The target is Alba, a DNA/RNA-binding protein from Thermoprotei. The binder, a 124-residue nanobody, meets it on a largely helical surface bearing both hydrophobic and charged side chains.

Target sequence: MSMEESRITIGNKPILDYIVSIAILFNQGVKRIVIRGKGDNISKAVAVYNAIKERMGDAVKLSDVRIGSENRKGKLTSFIEIVIERIM

Starting binder: QVQLVESGGGLVQAGDSLTLSCAASGRTSGVVQVGWFRQHPGKEREFVASILLIFNETYYADSVKGRFTISRDDVKNMVYLQMNSLKPEDTAVYYCAARVYDPLTGSLNPYDYWGQGTQVTVSS

Computed backbone of the complex, before any changes:
Amino acid sequence: MSMEESRITIGNKPILDYIVSIAILFNQGVKRIVIRGKGDNISKAVAVYNAIKERMGDAVKLSDVRIGSENRKGKLTSFIEIVIERIM
Amino acid sequence: QVQLVESGGGLVQAGDSLTLSCAASGRTSGVVQVGWFRQHPGKEREFVASILLIFNETYYADSVKGRFTISRDDVKNMVYLQMNSLKPEDTAVYYCAARVYDPLTGSLNPYDYWGQGTQVTVSS
């Protein structure tokens, strides 16, 4: 079963867990992955992207970067979404 | 359910080499990392080496760097530990262990699957 897009929200897990998850999703046929970081996890989302790019190189393409803020239950929180695509 | 079986242990002299094998069977497609651990008499298990399969990345304890090499054969579902320049302090029961990816949590599980161990004894 393949998916067009999957989202990985960065939290407390080690960076290794996220890069392995990304690689597994690509190997399972996911074509696009959104790496999402909010607040204090924005820098970690960038670190996960850098770690994946270092390992996969030209096999992945940075297709979009989205930045902004969202209001959730009265709290305004900054976010980043880093969109990467598997290159065939 | 992953089953791991170690082999290749034995009695050797200091300075000798020995290759341990870890055979994996069962649902091996979810295995993402294989490690070797050892347990000295009366001590807790300690990390020796691991391989992160998806990126072919290897990691070693400082005490074995330069002497031990971890490798794999994906066709045979085997992971090897080549142990060179063995010392009496390498005497231990050696275990292979595996971590699987959990798609429900998007995480690598802890080392949940363990072999029964193989004895390595290095005499001076």

All structures and binding effects here are computed predictions, and none is measured. Residues are numbered sequentially along each chain, without an antibody numbering scheme. Each variant is made from and compared with the reference, the best design so far, initially the starting binder.

## Variant 1: F55S

Binder Phe55, in CDR2, rests against target Ile19, Ala23 and Arg55. With F55S, predicted binding is far weaker than the reference's. No reliable complex emerges, probably because serine cannot cover the surface that the ring does.

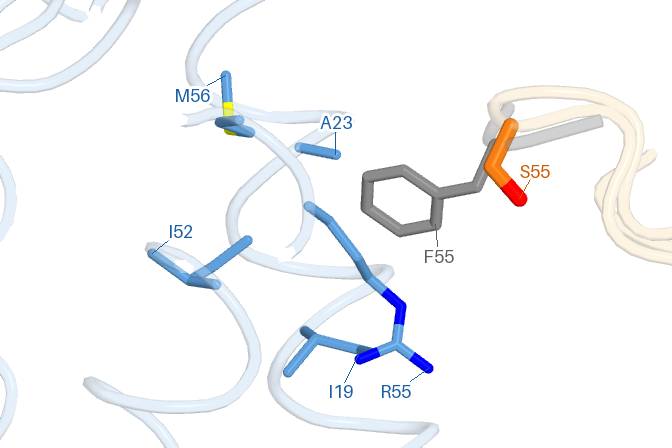
F55S (old side chain gray, new orange, target blue), overlaid on the reference pose near target Ile19, Ala23 and Arg55. Here and below, any dashes link polar atoms that lie close in one sampled model; a bond that most other predictions lack is treated as absent in the text.

## Variant 2: Y101F, G106E, S107I

In CDR3, Tyr101 contacts target Ser21 and Ile24, the Gly106 backbone hydrogen-bonds to target Lys13 and Ser21, and Ser107 bonds to Lys13. The predicted result is a loss in affinity. Phe101 adds target Leu25, while Glu106 turns to target Ser6 and Leu25. Binder residues 105 to 107 all lose their Lys13 bonds, which may outweigh the added contacts.

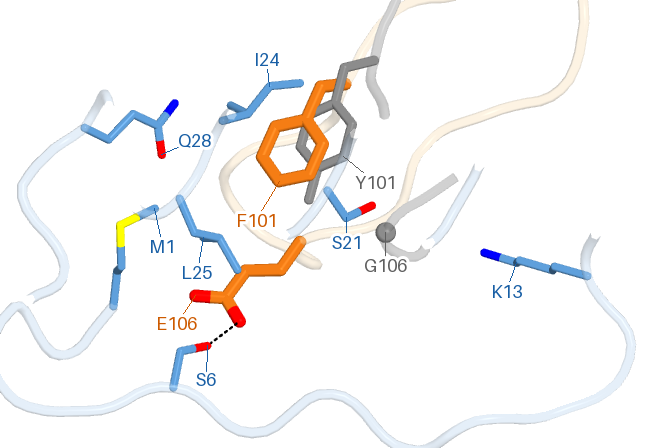
Y101F and G106E with target Lys13, Ser21, Ile24 and Leu25.

## Variant 3: V32I, L52I, L108I

Binder Val32 (CDR1), Leu52 (CDR2) and Leu108 (CDR3) all touch target Val20, and Leu108 also meets Asp17. Computed binding goes down. Ile32 adds target Ile24, Ile52 shifts to Leu16 and Ile108 keeps its partners, but two CDR3 backbone bonds to Lys13 disappear. Shape may matter as much as hydrophobicity here, though no single edit can be blamed.

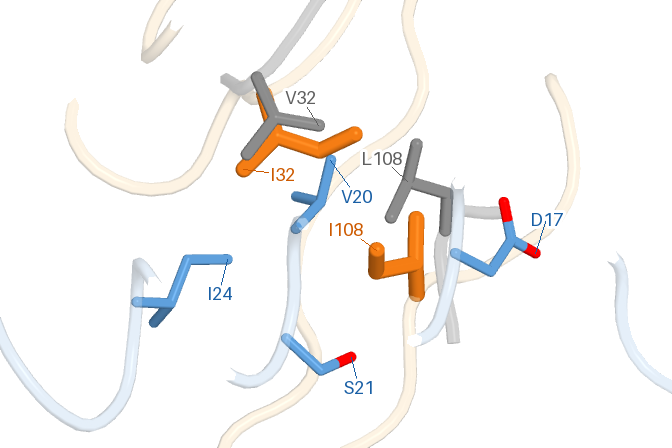
L108I and V32I with target Asp17, Val20 and Ile24.

## Variant 4: D102S, T105D, S107G

In CDR3, Asp102 has no lasting target contact, while the Thr105 backbone and Ser107 bond to target Lys13. In the model, this variant holds the target less firmly. None of the new residues engages the target, so the lost Lys13 bonds are a plausible cause.

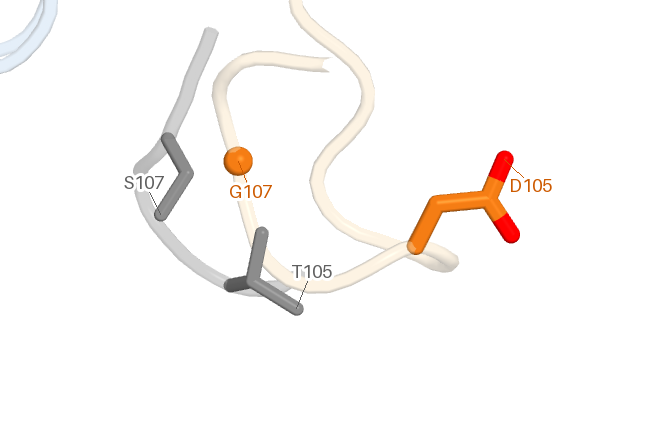
S107G and T105D, with the reference overlaid on the new pose and no target residue close enough to draw.

## Variant 5: E57M

Binder Glu57, in CDR2, forms a salt bridge with target Arg55. E57M gives a drop in predicted affinity. Methionine still lies against the arginine, but nonpolar contact apparently cannot replace the charge pairing.

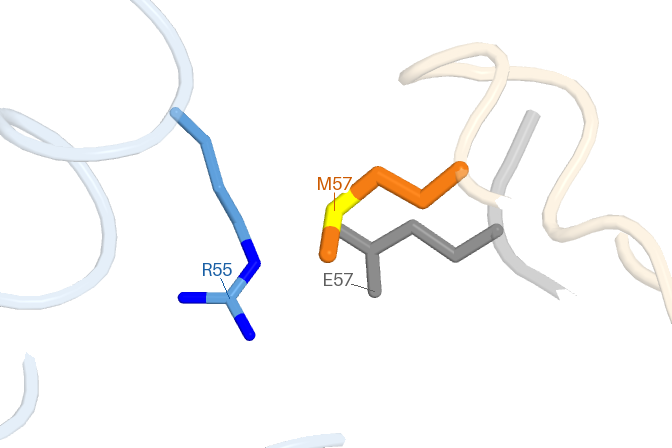
E57M beside target Arg55.

## Variant 6: F55D

Aspartate replaces the binder ring that covers target Ile19, Ala23 and Arg55. With F55D in place, the binder is predicted to fall far short of the reference. Its placement becomes uncertain. A carboxylate could in principle pair with Arg55, but probably suits the hydrophobic neighbors poorly.

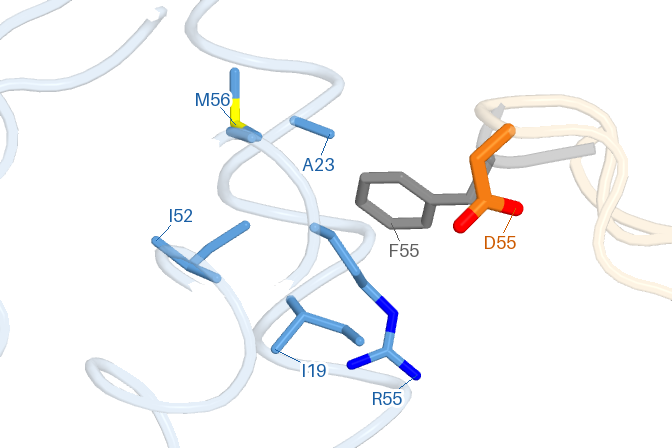
F55D, overlaid on the reference pose near target Ile19, Ala23 and Arg55.

## Variant 7: Y101I

Binder Tyr101 lies against target Ser21 and Ile24. Modelled binding of Y101I is much weaker than the reference's, and no dependable pose is found. Isoleucine is hydrophobic but may lack the ring's reach and flat face.

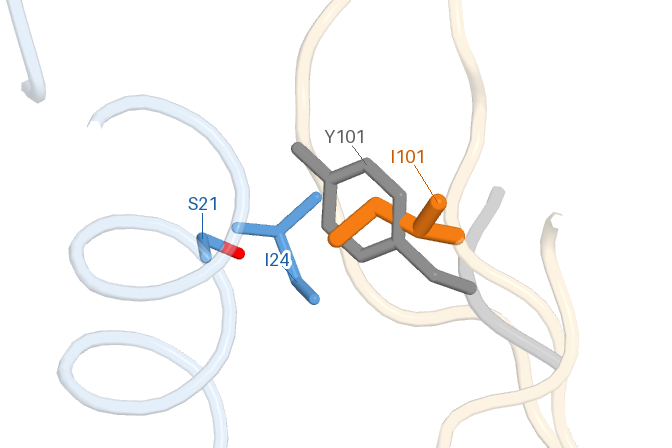
Y101I with target Ser21 and Ile24.

## Variant 8: L52V, Y59R

In CDR2, Leu52 touches target Val20, and Tyr59 makes no persistent contact. The prediction is a gain in affinity, and this variant becomes the reference. Val52 meets target Leu16, binder Phe55 gains Val20, and Arg59 stays unengaged. The backbone bonds from binder residues 105 and 106 to Lys13 are lost. Variant 3 shows similar shifts with the opposite outcome, so these contacts do not explain the gain.

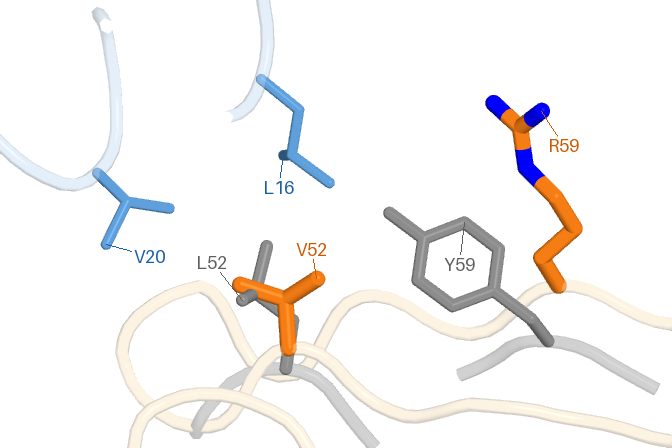
L52V and Y59R with target Leu16 and Val20.

## Variant 9: I54L, E57T, L108W

Binder Ile54, in CDR2, contacts target Ala23 and Ile24, Glu57 pairs with Arg55, and Leu108 meets Asp17 and Val20. Predicted binding falls sharply, leaving no trustworthy complex. Loss of the charge and crowding by tryptophan could each contribute.

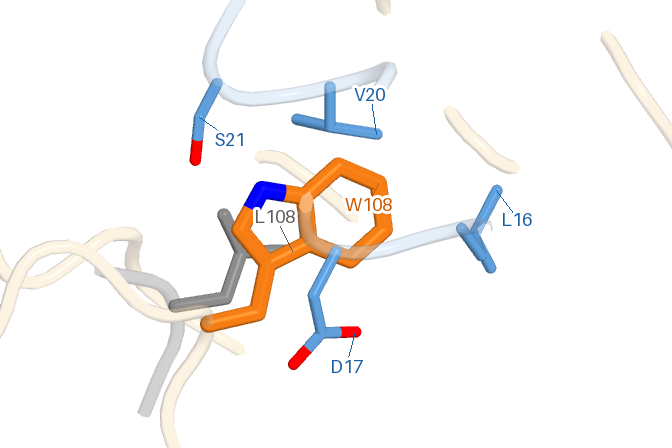
L108W, overlaid on the reference pose near target Leu16, Asp17 and Val20.

## Variant 10: Q33L, I54Q, L108N

Binder Gln33, in CDR1, grazes target Leu16, while Ile54 and Leu108 cover Ala23, Ile24, Asp17 and Val20 between them. The variant is expected to hold the target far less firmly. Its pose is unresolved, plausibly because two hydrophobic contact residues become polar together.

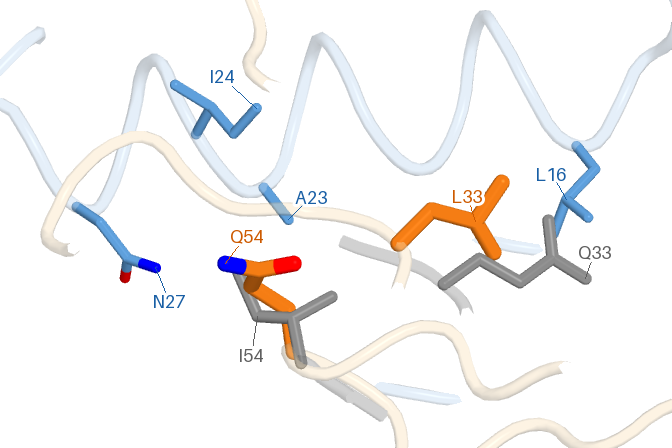
I54Q and Q33L with target Leu16, Ala23 and Ile24.

## Variant 11: F55E

Binder Phe55 now touches target Ile19, Val20, Ala23, Ile52 and Arg55. F55E brings a large loss in predicted affinity, with no credible placement. Glutamate's extra length over aspartate does not help, suggesting that this patch needs nonpolar bulk.

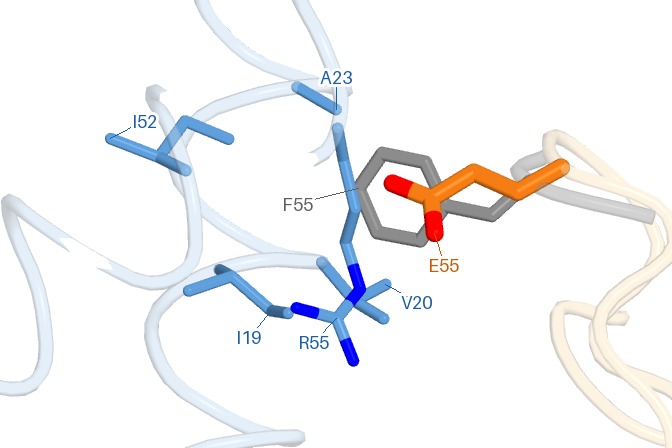
F55E, overlaid on the reference pose near target Ile19, Val20, Ala23, Ile52 and Arg55.

## Variant 12: G30S

Binder Gly30, in CDR1, has no sustained target contact. With G30S in place, the binder is predicted to roughly match the reference, which is retained. Serine also stays clear of the target, consistent with the neutral result.

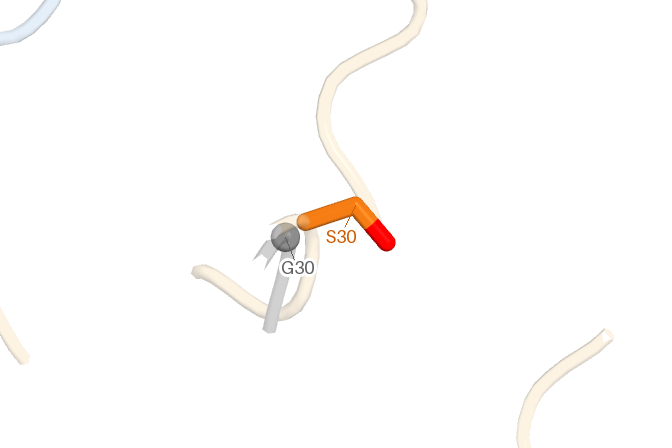
G30S, with no target residue close enough to draw.

## Variant 13: E57P, S107T, L108S

Binder Glu57 pairs with target Arg55, Ser107 brushes Lys13 and Ser21, and Leu108 meets Asp17 and Val20. Computed binding is far weaker than the reference's, and the complex is poorly defined. Removing both the salt bridge and the leucine is a likely cause, and proline may also strain CDR2.

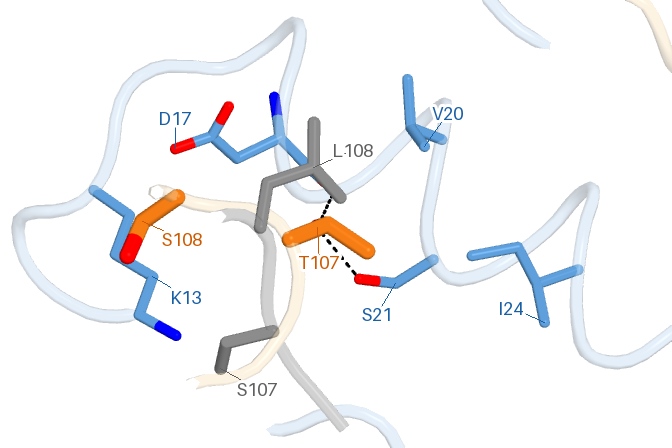
L108S and S107T with target Lys13, Asp17, Val20 and Ser21.

## Variant 14: G30S, I54V, G106E

Binder Gly30 is unengaged, Ile54 contacts target Ala23 and Ile24, and Gly106 only skims Ser21. The predicted result is higher affinity, and all three edits enter the reference. Ser30 remains free, Val54 keeps only Ala23, and the Glu106 backbone bonds to target Lys13. G30S alone is neutral, which points toward the other edits, perhaps through better seating of CDR3.

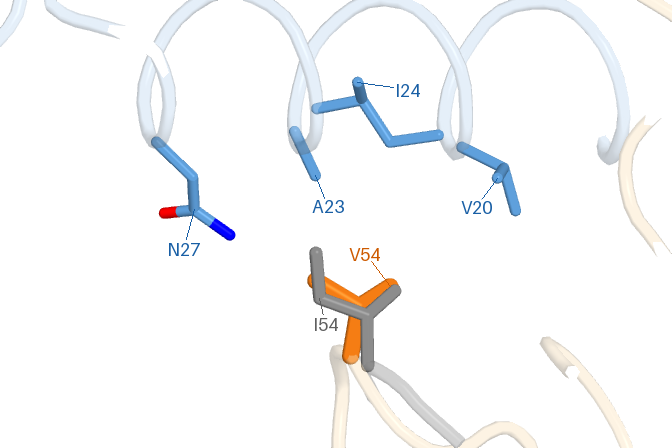
I54V with target Val20, Ala23, Ile24 and Asn27.

## Variant 15: F55K, E106S, L108Y

Binder Phe55 covers the patch around target Ile19, and Glu106 bonds to Lys13. Leu108 now touches target Leu16, Asp17 and Val20, with a backbone bond to Asp17. Modelled binding drops steeply, and no reliable pose remains. Lysine would put a positive charge on a hydrophobic patch beside target Arg55, although its effect is not isolated.

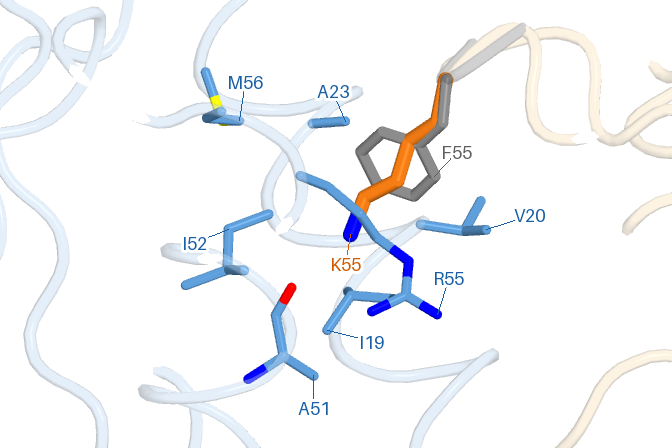
F55K, overlaid on the reference pose near target Ile19, Val20, Ile52 and Arg55.

## Variant 16: E57Q

This edit keeps the size of binder Glu57 but removes the charge that pairs with target Arg55. The binder is predicted to hold the target much less firmly. Gln57 still hydrogen-bonds to the arginine, while binder Phe55 loses target Val20. As with methionine, a neutral contact seems insufficient.

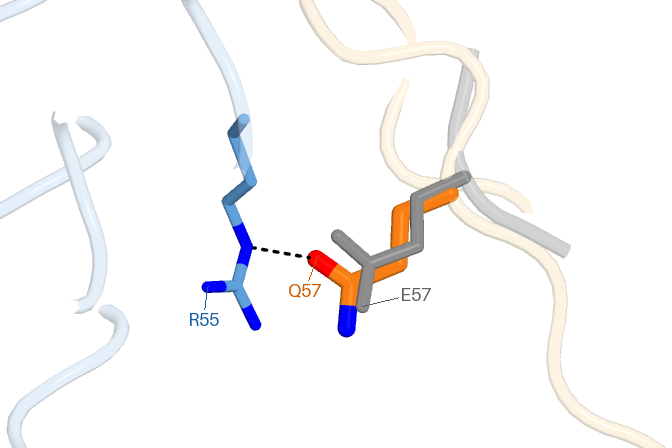
E57Q beside target Arg55.

## Variant 17: D102N

Binder Asp102, in CDR3, makes no stable contact with the target. D102N gives a gain in predicted affinity and is carried forward. Asn102 is equally unengaged, so contacts offer no explanation. An effect on loop shape or overall charge is possible.

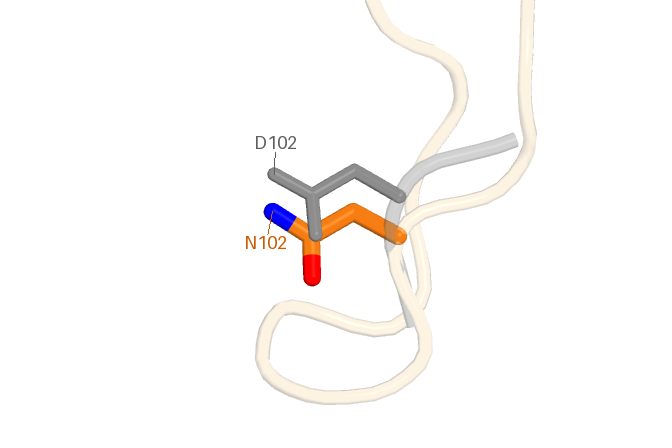
D102N, with no target residue close enough to draw.

## Variant 18: S107N, L108N

Binder Ser107 lightly touches target Lys13 and Asp17, and Leu108 sits against Leu16, Asp17 and Val20. With both edits, the binder is expected to lag far behind the reference. Asn107 only brushes Lys13, Asn108 grazes target Asn12 and Pro14, and binder Glu106 loses its bonds to Lys13 and Ser21. A new salt bridge from binder Arg99 to target Asp17 apparently cannot offset the loss of the leucine's contacts and these bonds.

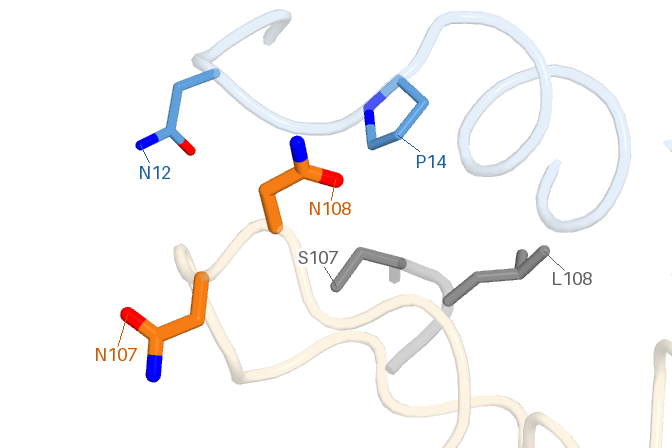
L108N and S107N near target Asn12 and Pro14, with the reference overlaid on the new pose.

## Variant 19: E57Q, T105E

Binder Glu57 pairs with target Arg55, and the Thr105 backbone again bonds to Lys13. Predicted binding is far weaker than the reference's, with no well-defined complex. E57Q alone is already costly, and placing a glutamate near Lys13 does not rescue it.

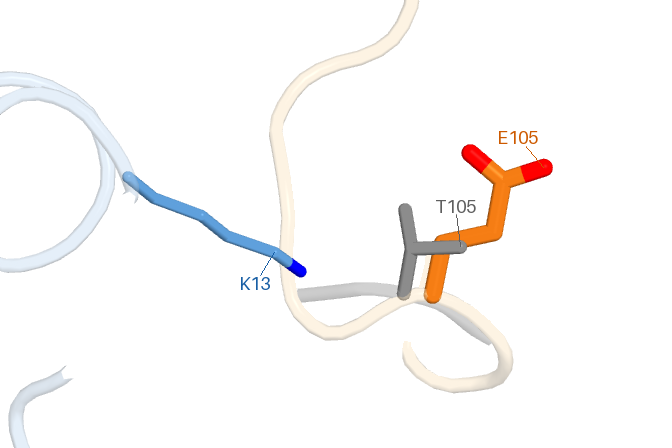
T105E beside target Lys13.

## Final design and target preferences

The best design is variant 17, carrying G30S, L52V, I54V, Y59R, D102N and G106E. Its modelled interface is confident, and it is predicted to bind far better than the starting binder.

Final binder: QVQLVESGGGLVQAGDSLTLSCAASGRTSSVVQVGWFRQHPGKEREFVASIVLVFNETRYADSVKGRFTISRDDVKNMVYLQMNSLKPEDTAVYYCAARVYNPLTESLNPYDYWGQGTQVTVSS

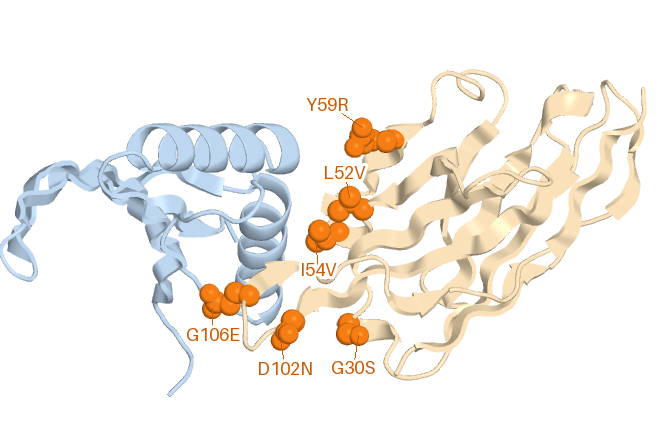
The final complex, with the target pale blue, the binder pale orange and side chains that differ from the start as orange spheres.

The predictions favor a hydrophobic center with polar contacts at its edges. Binder Phe55 covers target Ile19, Val20, Ala23, Ile52 and Arg55, and Tyr101 lies on Ser21 and Ile24 while hydrogen-bonding to Ser21. Both positions appear to need a large ring. Binder Leu108 covers target Leu16, Asp17 and Val20. Every variant replacing it fares worse, though each also carries other edits. Compact valines at binder positions 32, 52 and 54 suit target Val20, Leu16 and Ala23, respectively.

At the edges, the predictions favor a negative charge at binder position 57, facing target Arg55. The final design also has backbone bonds from binder residues 105 and 106 to target Lys13, although variant 8 improves without them. Asparagine is preferred to aspartate at binder position 102, for reasons that remain unclear. The changes to avoid are small polar or charged residues at 55, neutralizing 57, replacing the ring at 101 with a branched chain, and probably polar or bulky aromatic residues at 108.